A phenylalanine in a loop, set between a leucine and a glycine, was the landmark of this site on a carrier domain-containing protein. Around it lay further loop residues, several of them acidic, and helices bearing aromatic and glutamate side chains. The binder was a nanobody, numbered here sequentially along its chain. All structures and binding outcomes below were computed, and none was measured.

Target sequence: MSSSTKAEIRVFIIENFLFGDETQAPGDEVSLIENDIVDSTGILELVAYLEEHFGIAIADPEIVPENFDNIARLAAFTDGKLRHGLAAKAS

Starting nanobody: EVQLVESGGGLVQAGGSLGLSCSASGLISSSARYGWYRQAPGKQREFVARINSGGNAKYADTVKGRFTISRDNAKNTVYLQMNSLKPEDTAVYYCSSYQFGLGAYWGQGTLVTVSS

The predicted pose of the binder on its target:
């Protein structure tokens, strides 16, 4: 689940921000914001992508660097949202 | 659909300067991202420069300090100013655009030849 989530997010980052150029792809813990890969418009695109592709809902207070600043954080955040959704359905 | 047309290529002597432009038409907005790539004969296409929707640029190490990317959202045009040109800069230069929801588009390329 998390390795598939991370892989899918990495593909989106490469396609959406890096013109499909894998040679420019950041490592999983490299800051997307500090390296000017993702700006404020790009954050909103990430939110839209995560919500539509993974079927999760993201609240405004959750849109913070702790959740969004690198691929590993994005994947962990997304997996957490998916886990809560599964738990809610099971109850 | 987006169409990209590069222009400004030509023959220039080493040490000279050349300005490229890329005119985007069709379903294009200010949120678009642009990039320049180049391909020399017999070599793989390589990254030159990119500019995000906020105007922040990144460059390949081989062109830093010599090339400048900029954008004019009113004209949907991106520019590449190339200074201190070297024979190694000889290539076909391609413009690319990306928009969330629409995907990537590439121009046909413009040839830059730098003679020694």
């Amino acid at each position: 689940m998390s390795s598939s989530t991370k892989a899918e997010i990495r593909v989106f980052i490469i396609e959406n921000f890096l013109f499909g150029d894998e040679t420019q792809a950041p490592g999983d813990e490299v800051s997307l914001i500090e390296n000017d890969i993702v700006d404020s418009t790009g954050i909103l695109e990430l939110v839209a992508y995560l919500e539509e592709h993974f079927g999760i809902a993201i609240a405004d207070p959750e849109i913070v660097p702790e959740n969004f600043d690198n691929i590993a954080r994005l994947a962990a955040f997304t997996d957490g949202k998916l886990r809560h959704g599964l738990a809610a359905k099971a109850s | 659909e987006v169409q990209l047309v590069e222009s400004g290529g030509g023959l220039v002597q080493a040490g000279g300067s050349l300005g490229l432009s890329c005119s985007a038409s069709g379903l294009i907005s200010s949120s678009a991202r642009y990039g320049w790539y180049r391909q020399a004969p017999g070599k793989q296409r390589e990254f030159v420069a990119r500019i995000n929707s906020g105007g922040n640029a990144k460059y390949a190490d081989t062109v830093k300090g010599r090339f400048t990317i900029s954008r004019d959202n009113a004209k949907n045009t991106v520019y590449l100013q190339m200074n201190s040109l070297k024979p190694e800069d000889t290539a076909v230069y391609y413009c690319s655009s990306y928009q969330f929801g629409l995907g990537a588009y590439w121009g046909q390329g413009t040839l830059v030849t730098v003679s020694s």

In the starting model, the landmark, the target's Phe19, lay against the binder's Tyr37, Arg50, Ser96 and Tyr98. In CDR1, the binder's Arg33 formed a salt bridge with the target's Glu45, while CDR2 faced the target's loop from Asn35 to Asp39. Each round was compared with the template, meaning the best design up to that point.

The first round made the replacement S96R, and predicted binding was reduced. Like the serine before it, this CDR3 arginine rested against the target's Phe19, and the binder's Asn52 even gained a hydrogen bond to the backbone of the target's Asp36. The contacts did not explain the decline, though a long, charged side chain may have been awkward beside the nonpolar ring.

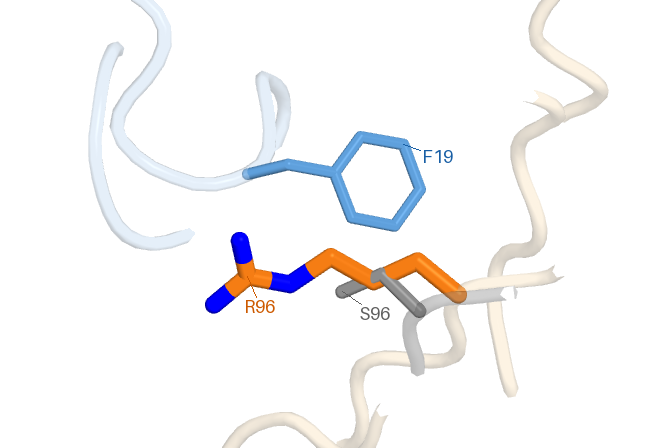
S96R beside the target's Phe19, with the old side chain in gray, the new one in orange and target residues in blue. The close-ups each come from a single predicted structure, whose polar contacts are dashed; the text follows the consensus of the predictions, so the two can differ.

Y34I+R50K+N56D was expected to reduce affinity sharply, and the model could not place this variant reliably. In the template, the binder's Arg50 lay against the target's Leu18 and Phe19 and hydrogen-bonded to Gln24. The binder's Asn56 touched the target's Asp36, so an aspartate there might have been repelled, but no single replacement could be blamed.

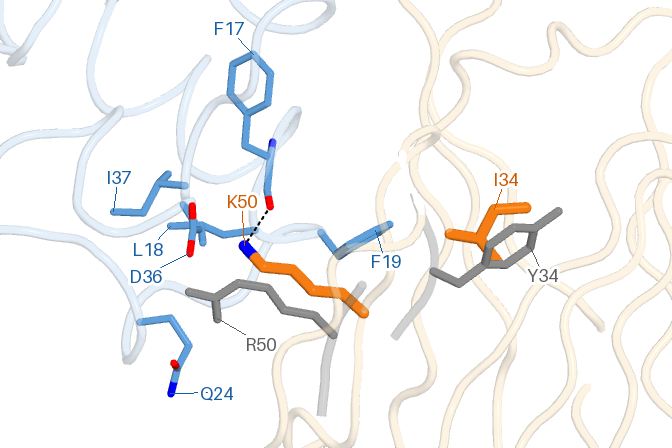
R50K and Y34I with the target's Phe17, Leu18, Phe19, Gln24, Asp36 and Ile37.

For S53G+S96Y+S97H, the predicted effect was strongly negative, with no dependable binding geometry. Glycine removed the hydroxyl of the binder's Ser53, which had hydrogen-bonded to the target's Asp39. The other replacements put rings where small serines had sat near the target's Phe19, so crowding was also possible.

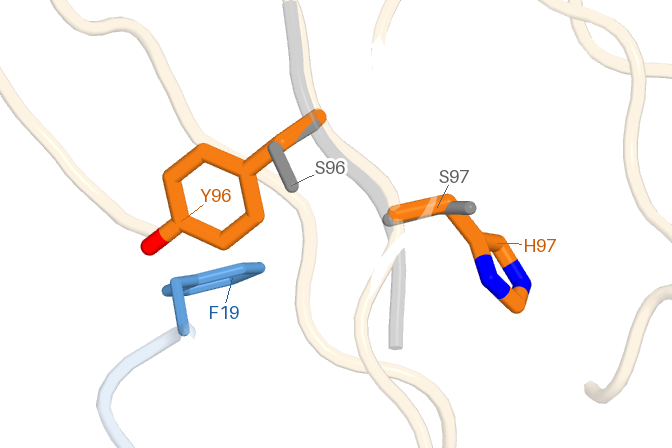
S96Y and S97H near the target's Phe19, laid onto the template's pose.

R50S+N52T+Y98V left predicted binding essentially unchanged. The binder's Ser50 kept contact with the target's Phe19 but lost Leu18 and Gln24, and the binder's Thr52 only grazed the aspartates opposite. Its Val98 nestled against the target's Asn16, Phe17 and Phe19 without the tyrosine's hydrogen bond. New bonds elsewhere, from the binder's Arg33 and Gly101, may have offset these losses. The template was retained.

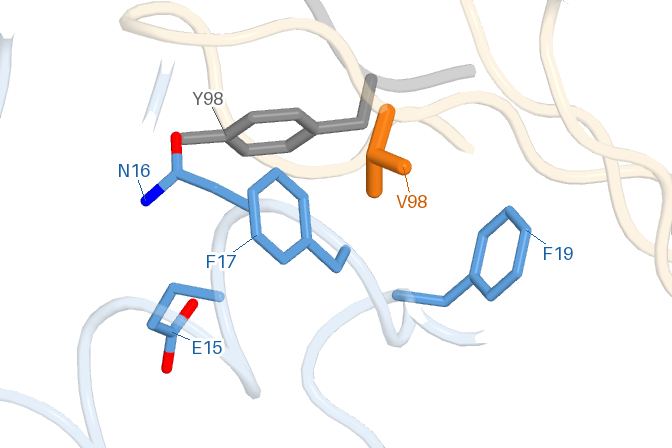
Y98V with the target's Glu15, Asn16, Phe17 and Phe19.

F100R was predicted to be harmful. The binder's Phe100, in CDR3, had lain on a helical patch formed by the target's Phe12, Glu45, Ala48 and Tyr49. Arginine kept only Glu45 and added a salt bridge to the target's Glu52. That charge pair apparently did not repay the loss of a broad, flat nonpolar surface.

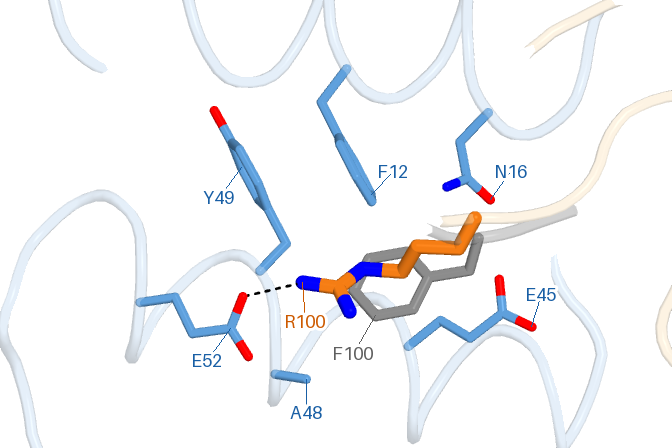
F100R with the target's Phe12, Asn16, Glu45, Ala48, Tyr49 and Glu52.

With S96D, predicted binding was greatly reduced, and the complex could not be modelled with confidence. A carboxylate pressed against the target's Phe19 would probably shed water without finding a partner. Taken with the arginine result, this suggested that the binder's position 96 disliked charge of either sign.

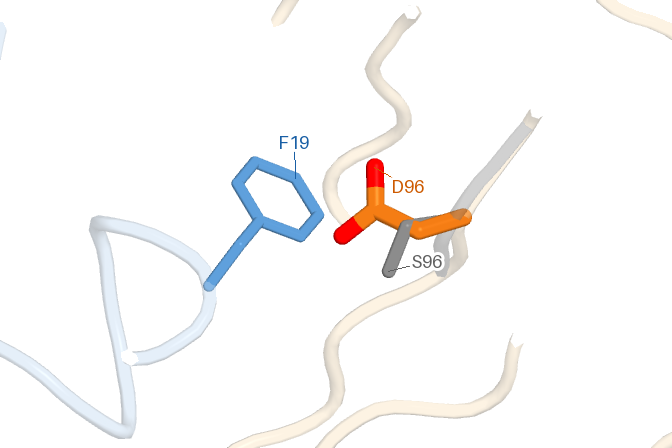
S96D beside the target's Phe19, laid onto the template's pose.

The replacement S53Y was expected to reduce affinity by a wide margin. The binder's serine had hydrogen-bonded to the target's Asp39, whereas tyrosine hardly reached that residue. Both carry a hydroxyl, but tyrosine holds it much farther from the backbone, and its bulk may have suited this CDR2 turn poorly.

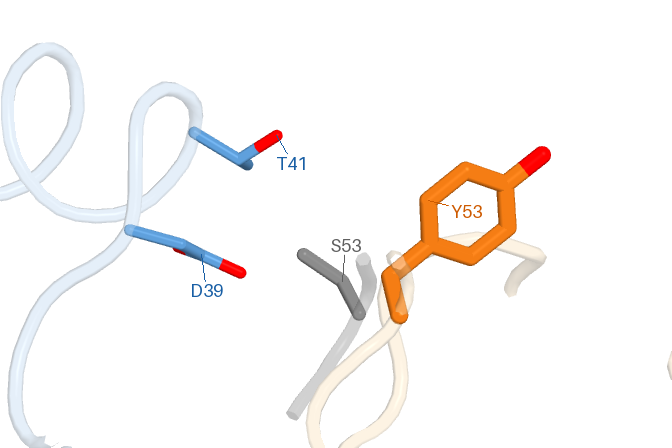
S53Y with the target's Asp39 and Thr41.

N56I+S96K+F100S had a large negative predicted effect and yielded no trustworthy pose. It removed the binder's asparagine facing the target's Asp36, put a charge beside the target's Phe19 and stripped the ring from the helical patch. The last two changes echoed earlier rounds, although their shares could not be separated.

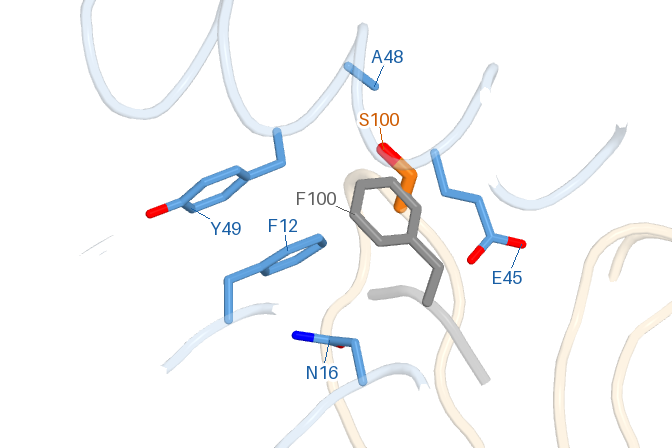
F100S with the target's Phe12, Asn16, Glu45, Ala48 and Tyr49.

After K58G, predicted binding was reduced. The binder's lysine had only brushed the target's Asn35, and glycine made no lasting contact. So faint a contact hardly explained the result. Losing a positive charge near an acidic loop, or loosening the binder's backbone, might have contributed.

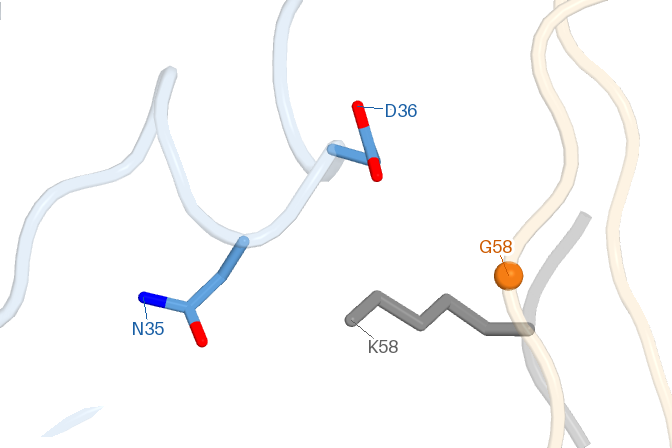
K58G near the target's Asn35 and Asp36.

Y98N was expected to enhance affinity. Tyrosine had rested on the target's Glu15, Asn16 and Phe19 and hydrogen-bonded to Asn16. Asparagine bonded to the target's backbone at Glu15, Phe17, Leu18 and Phe19, while still packing against this stretch. A short amide can both donate and accept hydrogen bonds, which probably suited the backbone groups exposed where helix gave way to loop. The binder's CDR2 also gained contacts with the target's Asp36 and Asp39. This variant became the template.

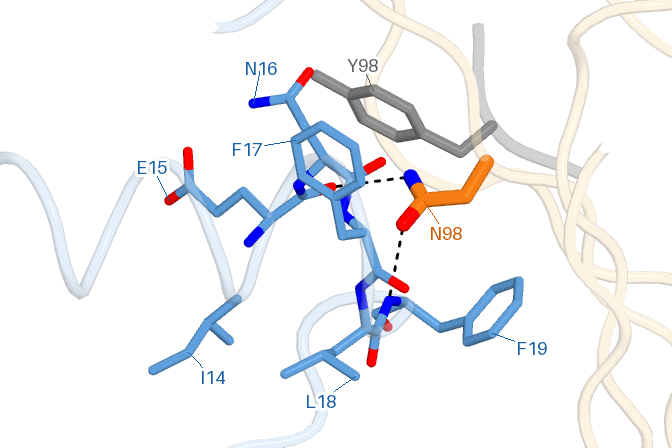
Y98N with the target's stretch from Ile14 to Phe19.

The predicted effect of N52F was negative. The binder's Asn52 had bonded to the backbone of the target's Asp36 and touched Asp39, whereas phenylalanine spread along Asp36, Ile37, Val38 and Asp39. Meanwhile, the binder's Ser53 lost its hydrogen bonding to the target's Asp39, and Arg50 came away from the target's Leu18. The rigid ring may have gained its contacts by displacing its neighbours.

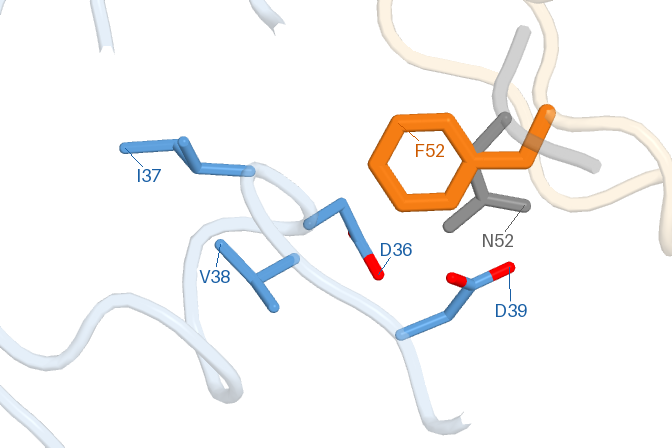
N52F with the target's Asp36, Ile37, Val38 and Asp39.

R50I+G54F+G103R was predicted to be very harmful. The binder's Ile50 kept the target's Phe19 but gave up Leu18 and the hydrogen bonds to Gln24 and the Asn35 backbone. Its Phe54 leaned on the target's Asp39 where glycine had made a backbone hydrogen bond, and Arg103 found no stable partner. The binder's Asn52 and Ser53 lost their bonds too, suggesting a general disturbance of CDR2.

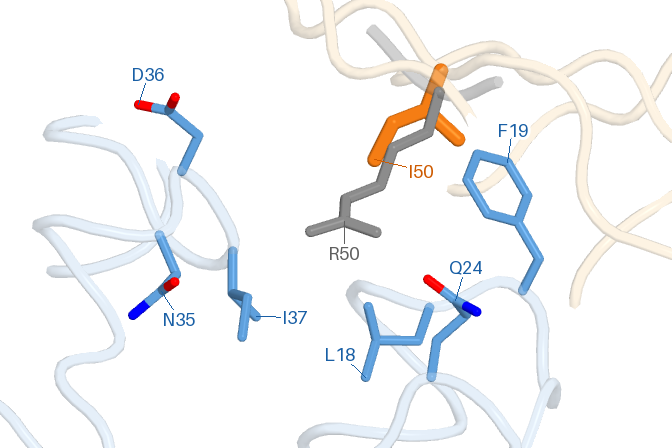
R50I with the target's Leu18, Phe19, Gln24, Asn35, Asp36 and Ile37.

Q99S was predicted to be harmless, though it brought no gain and was not kept. Both side chains merely skimmed the target's Asn16, so this CDR3 side chain seemed to contribute little to the interface.

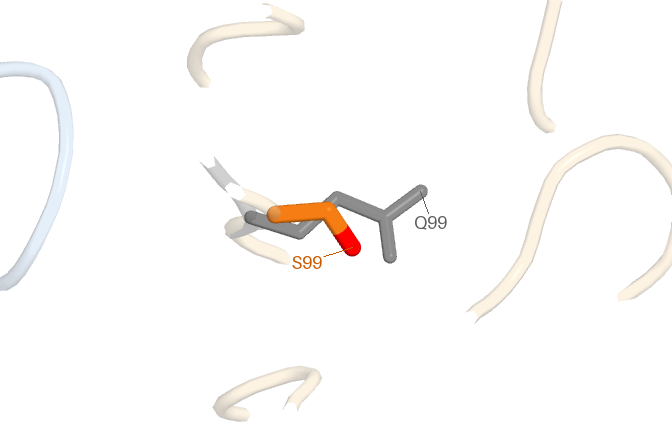
Q99S, with no target residue close enough to be drawn.

Predicted binding was heavily reduced by G35R+F100L+G103T, and no reliable complex emerged. The binder's Gly35 had been just within reach of the target's Phe19, and its Gly103 near the target's Glu15 and Asn16. Added bulk at either could have interfered, as could the loss of the ring at position 100.

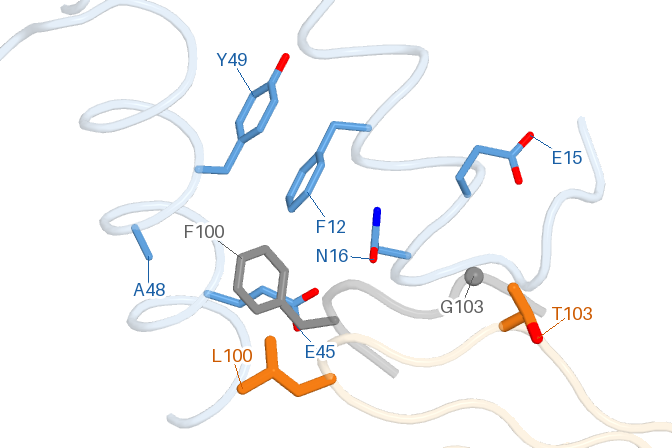
F100L and G103T with the target's Phe12, Glu15, Asn16, Glu45, Ala48 and Tyr49.

G35L alone had a strongly negative predicted effect. Leucine made real contact with the target's Phe19, but the binder's Arg50 lost its own contact with that ring, and Ser53 and Lys58 loosened their hold on the acidic loop. Glycine had probably been useful for the space it left, which even a nonpolar side chain would intrude upon.

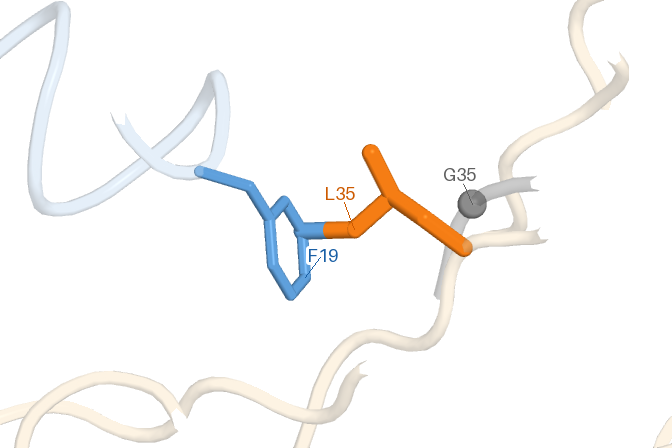
G35L beside the target's Phe19.

With N52L, predicted binding was improved. Leucine surrendered the asparagine's backbone hydrogen bond but lay along the target's Asp36, Ile37, Val38 and Asp39, and the binder's Arg50 picked up a bond to that Asp36 backbone. The binder's Lys58 contacts and Ser53 backbone bond were lost. Phenylalanine had reached the same target residues, so the difference probably lay in fit: the smaller, more flexible leucine preserved Arg50's packing and Ser53's side-chain bond. It was carried into the template.

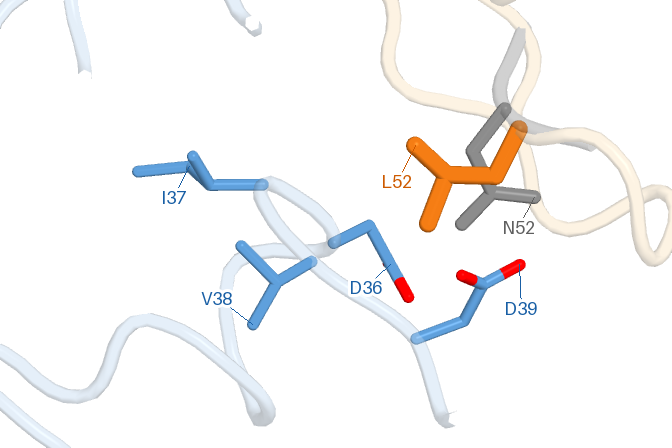
N52L with the target's Asp36, Ile37, Val38 and Asp39.

S31T+Y34F+G101R was predicted to be helpful. The binder's Thr31 settled against the target's Thr41, which serine had scarcely touched, while Phe34 remained at the fringe of the target's Phe19. The binder's Arg101 traded glycine's backbone bond to the target's Asn16 for a salt bridge with Glu52, reaching that glutamate with the ring at position 100 still in place. The binder's Ser53 and Gly54 lost their bonds to the target's Asp39, and Leu52 slipped off the target's Val38. No replacement could be credited individually, and all three entered the template.

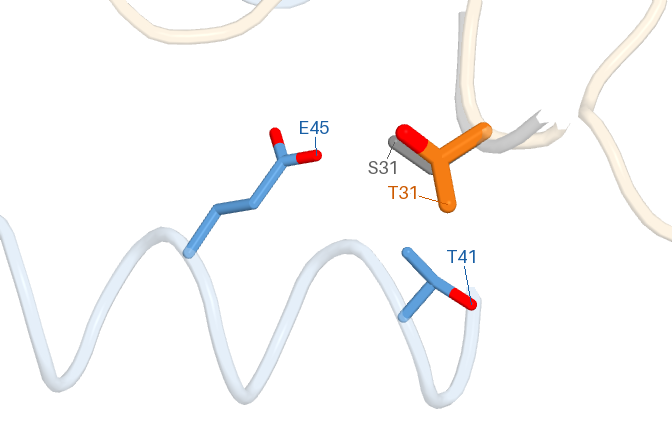
S31T with the target's Thr41 and Glu45.

G35E+R50E+F100I was expected to reduce affinity severely, leaving the binding geometry unresolved. It filled the space near the target's Phe19 with a charge, reversed the charge of the binder's Arg50 beside an acidic loop, and removed the ring from the helical patch. Any of these might have contributed.

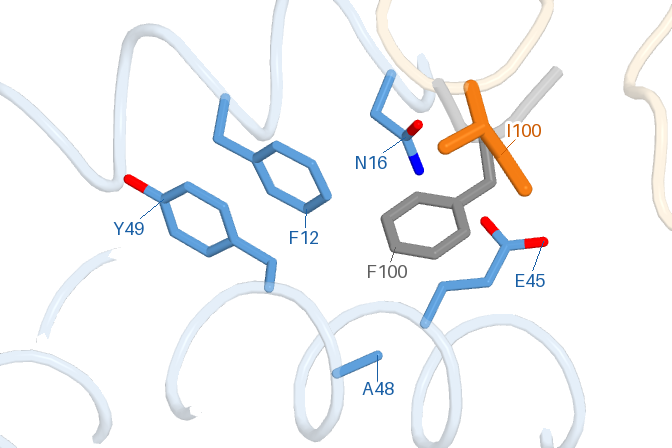
F100I with the target's Phe12, Asn16, Glu45, Ala48 and Tyr49, laid onto the template's pose.

F100L on its own was predicted to be harmful. Leucine held on to the target's Phe12 and Glu45 but no longer reached Ala48. Gains elsewhere, including a hydrogen bond from the binder's Thr31 to the target's Glu45, did not compensate. As with arginine, the likely problem was the missing aromatic surface, and being nonpolar did not seem sufficient.

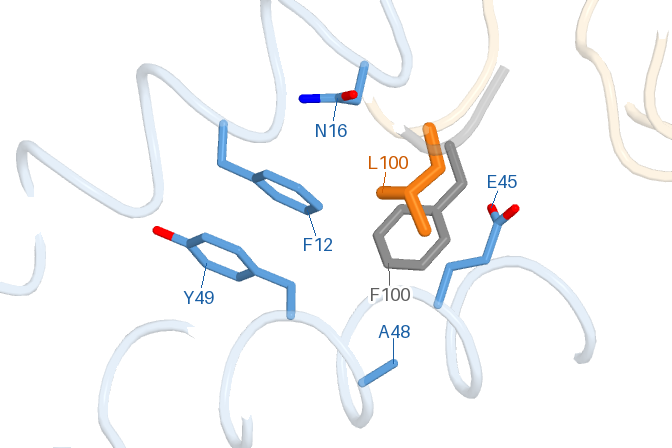
F100L with the target's Phe12, Asn16, Glu45, Ala48 and Tyr49.

The best design overall carried S31T+Y34F+N52L+Y98N+G101R. Its predicted binding was greatly improved over the start, and its interface was modelled with confidence.

Final nanobody: EVQLVESGGGLVQAGGSLGLSCSASGLISSTARFGWYRQAPGKQREFVARILSGGNAKYADTVKGRFTISRDNAKNTVYLQMNSLKPEDTAVYYCSSNQFRLGAYWGQGTLVTVSS

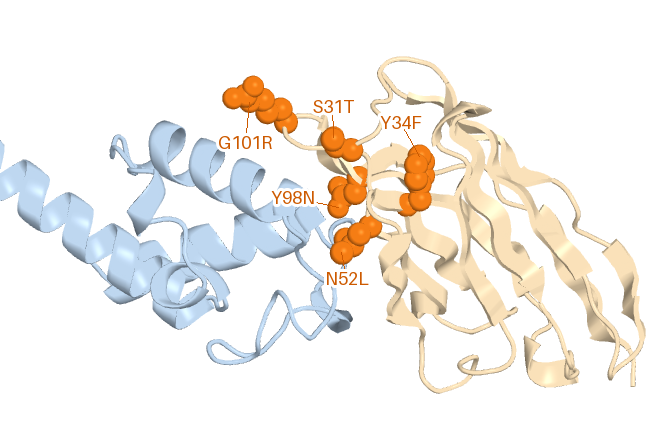
The final complex, with the target in pale blue, the binder in pale orange and side chains that differ from the start as orange spheres.

For this target, the predictions favored a binder that surrounded Phe19 without crowding it. The binder's Tyr37, Arg50, Ala104 and Trp106 lined that ring, with a small, neutral serine at 96 and glycine at 35 apparently leaving it room. Position 98 did best with asparagine, whose amide bonded to the target's backbone from Glu15 to Phe19. On the target's helices, the predictions favored phenylalanine at binder position 100, over Phe12 and Ala48, while Arg33 and Arg101 paired with the target's Glu45 and Glu52, although neither arginine was tested alone. Along the target's Asp36 to Asp39 loop, they favored a medium-sized aliphatic side chain at binder position 52, with serine kept at 53 and lysine at 58. They disfavored charge at 96, bulk at 35, rings at 52 or 53, and giving up the ring at 100, even for a salt bridge.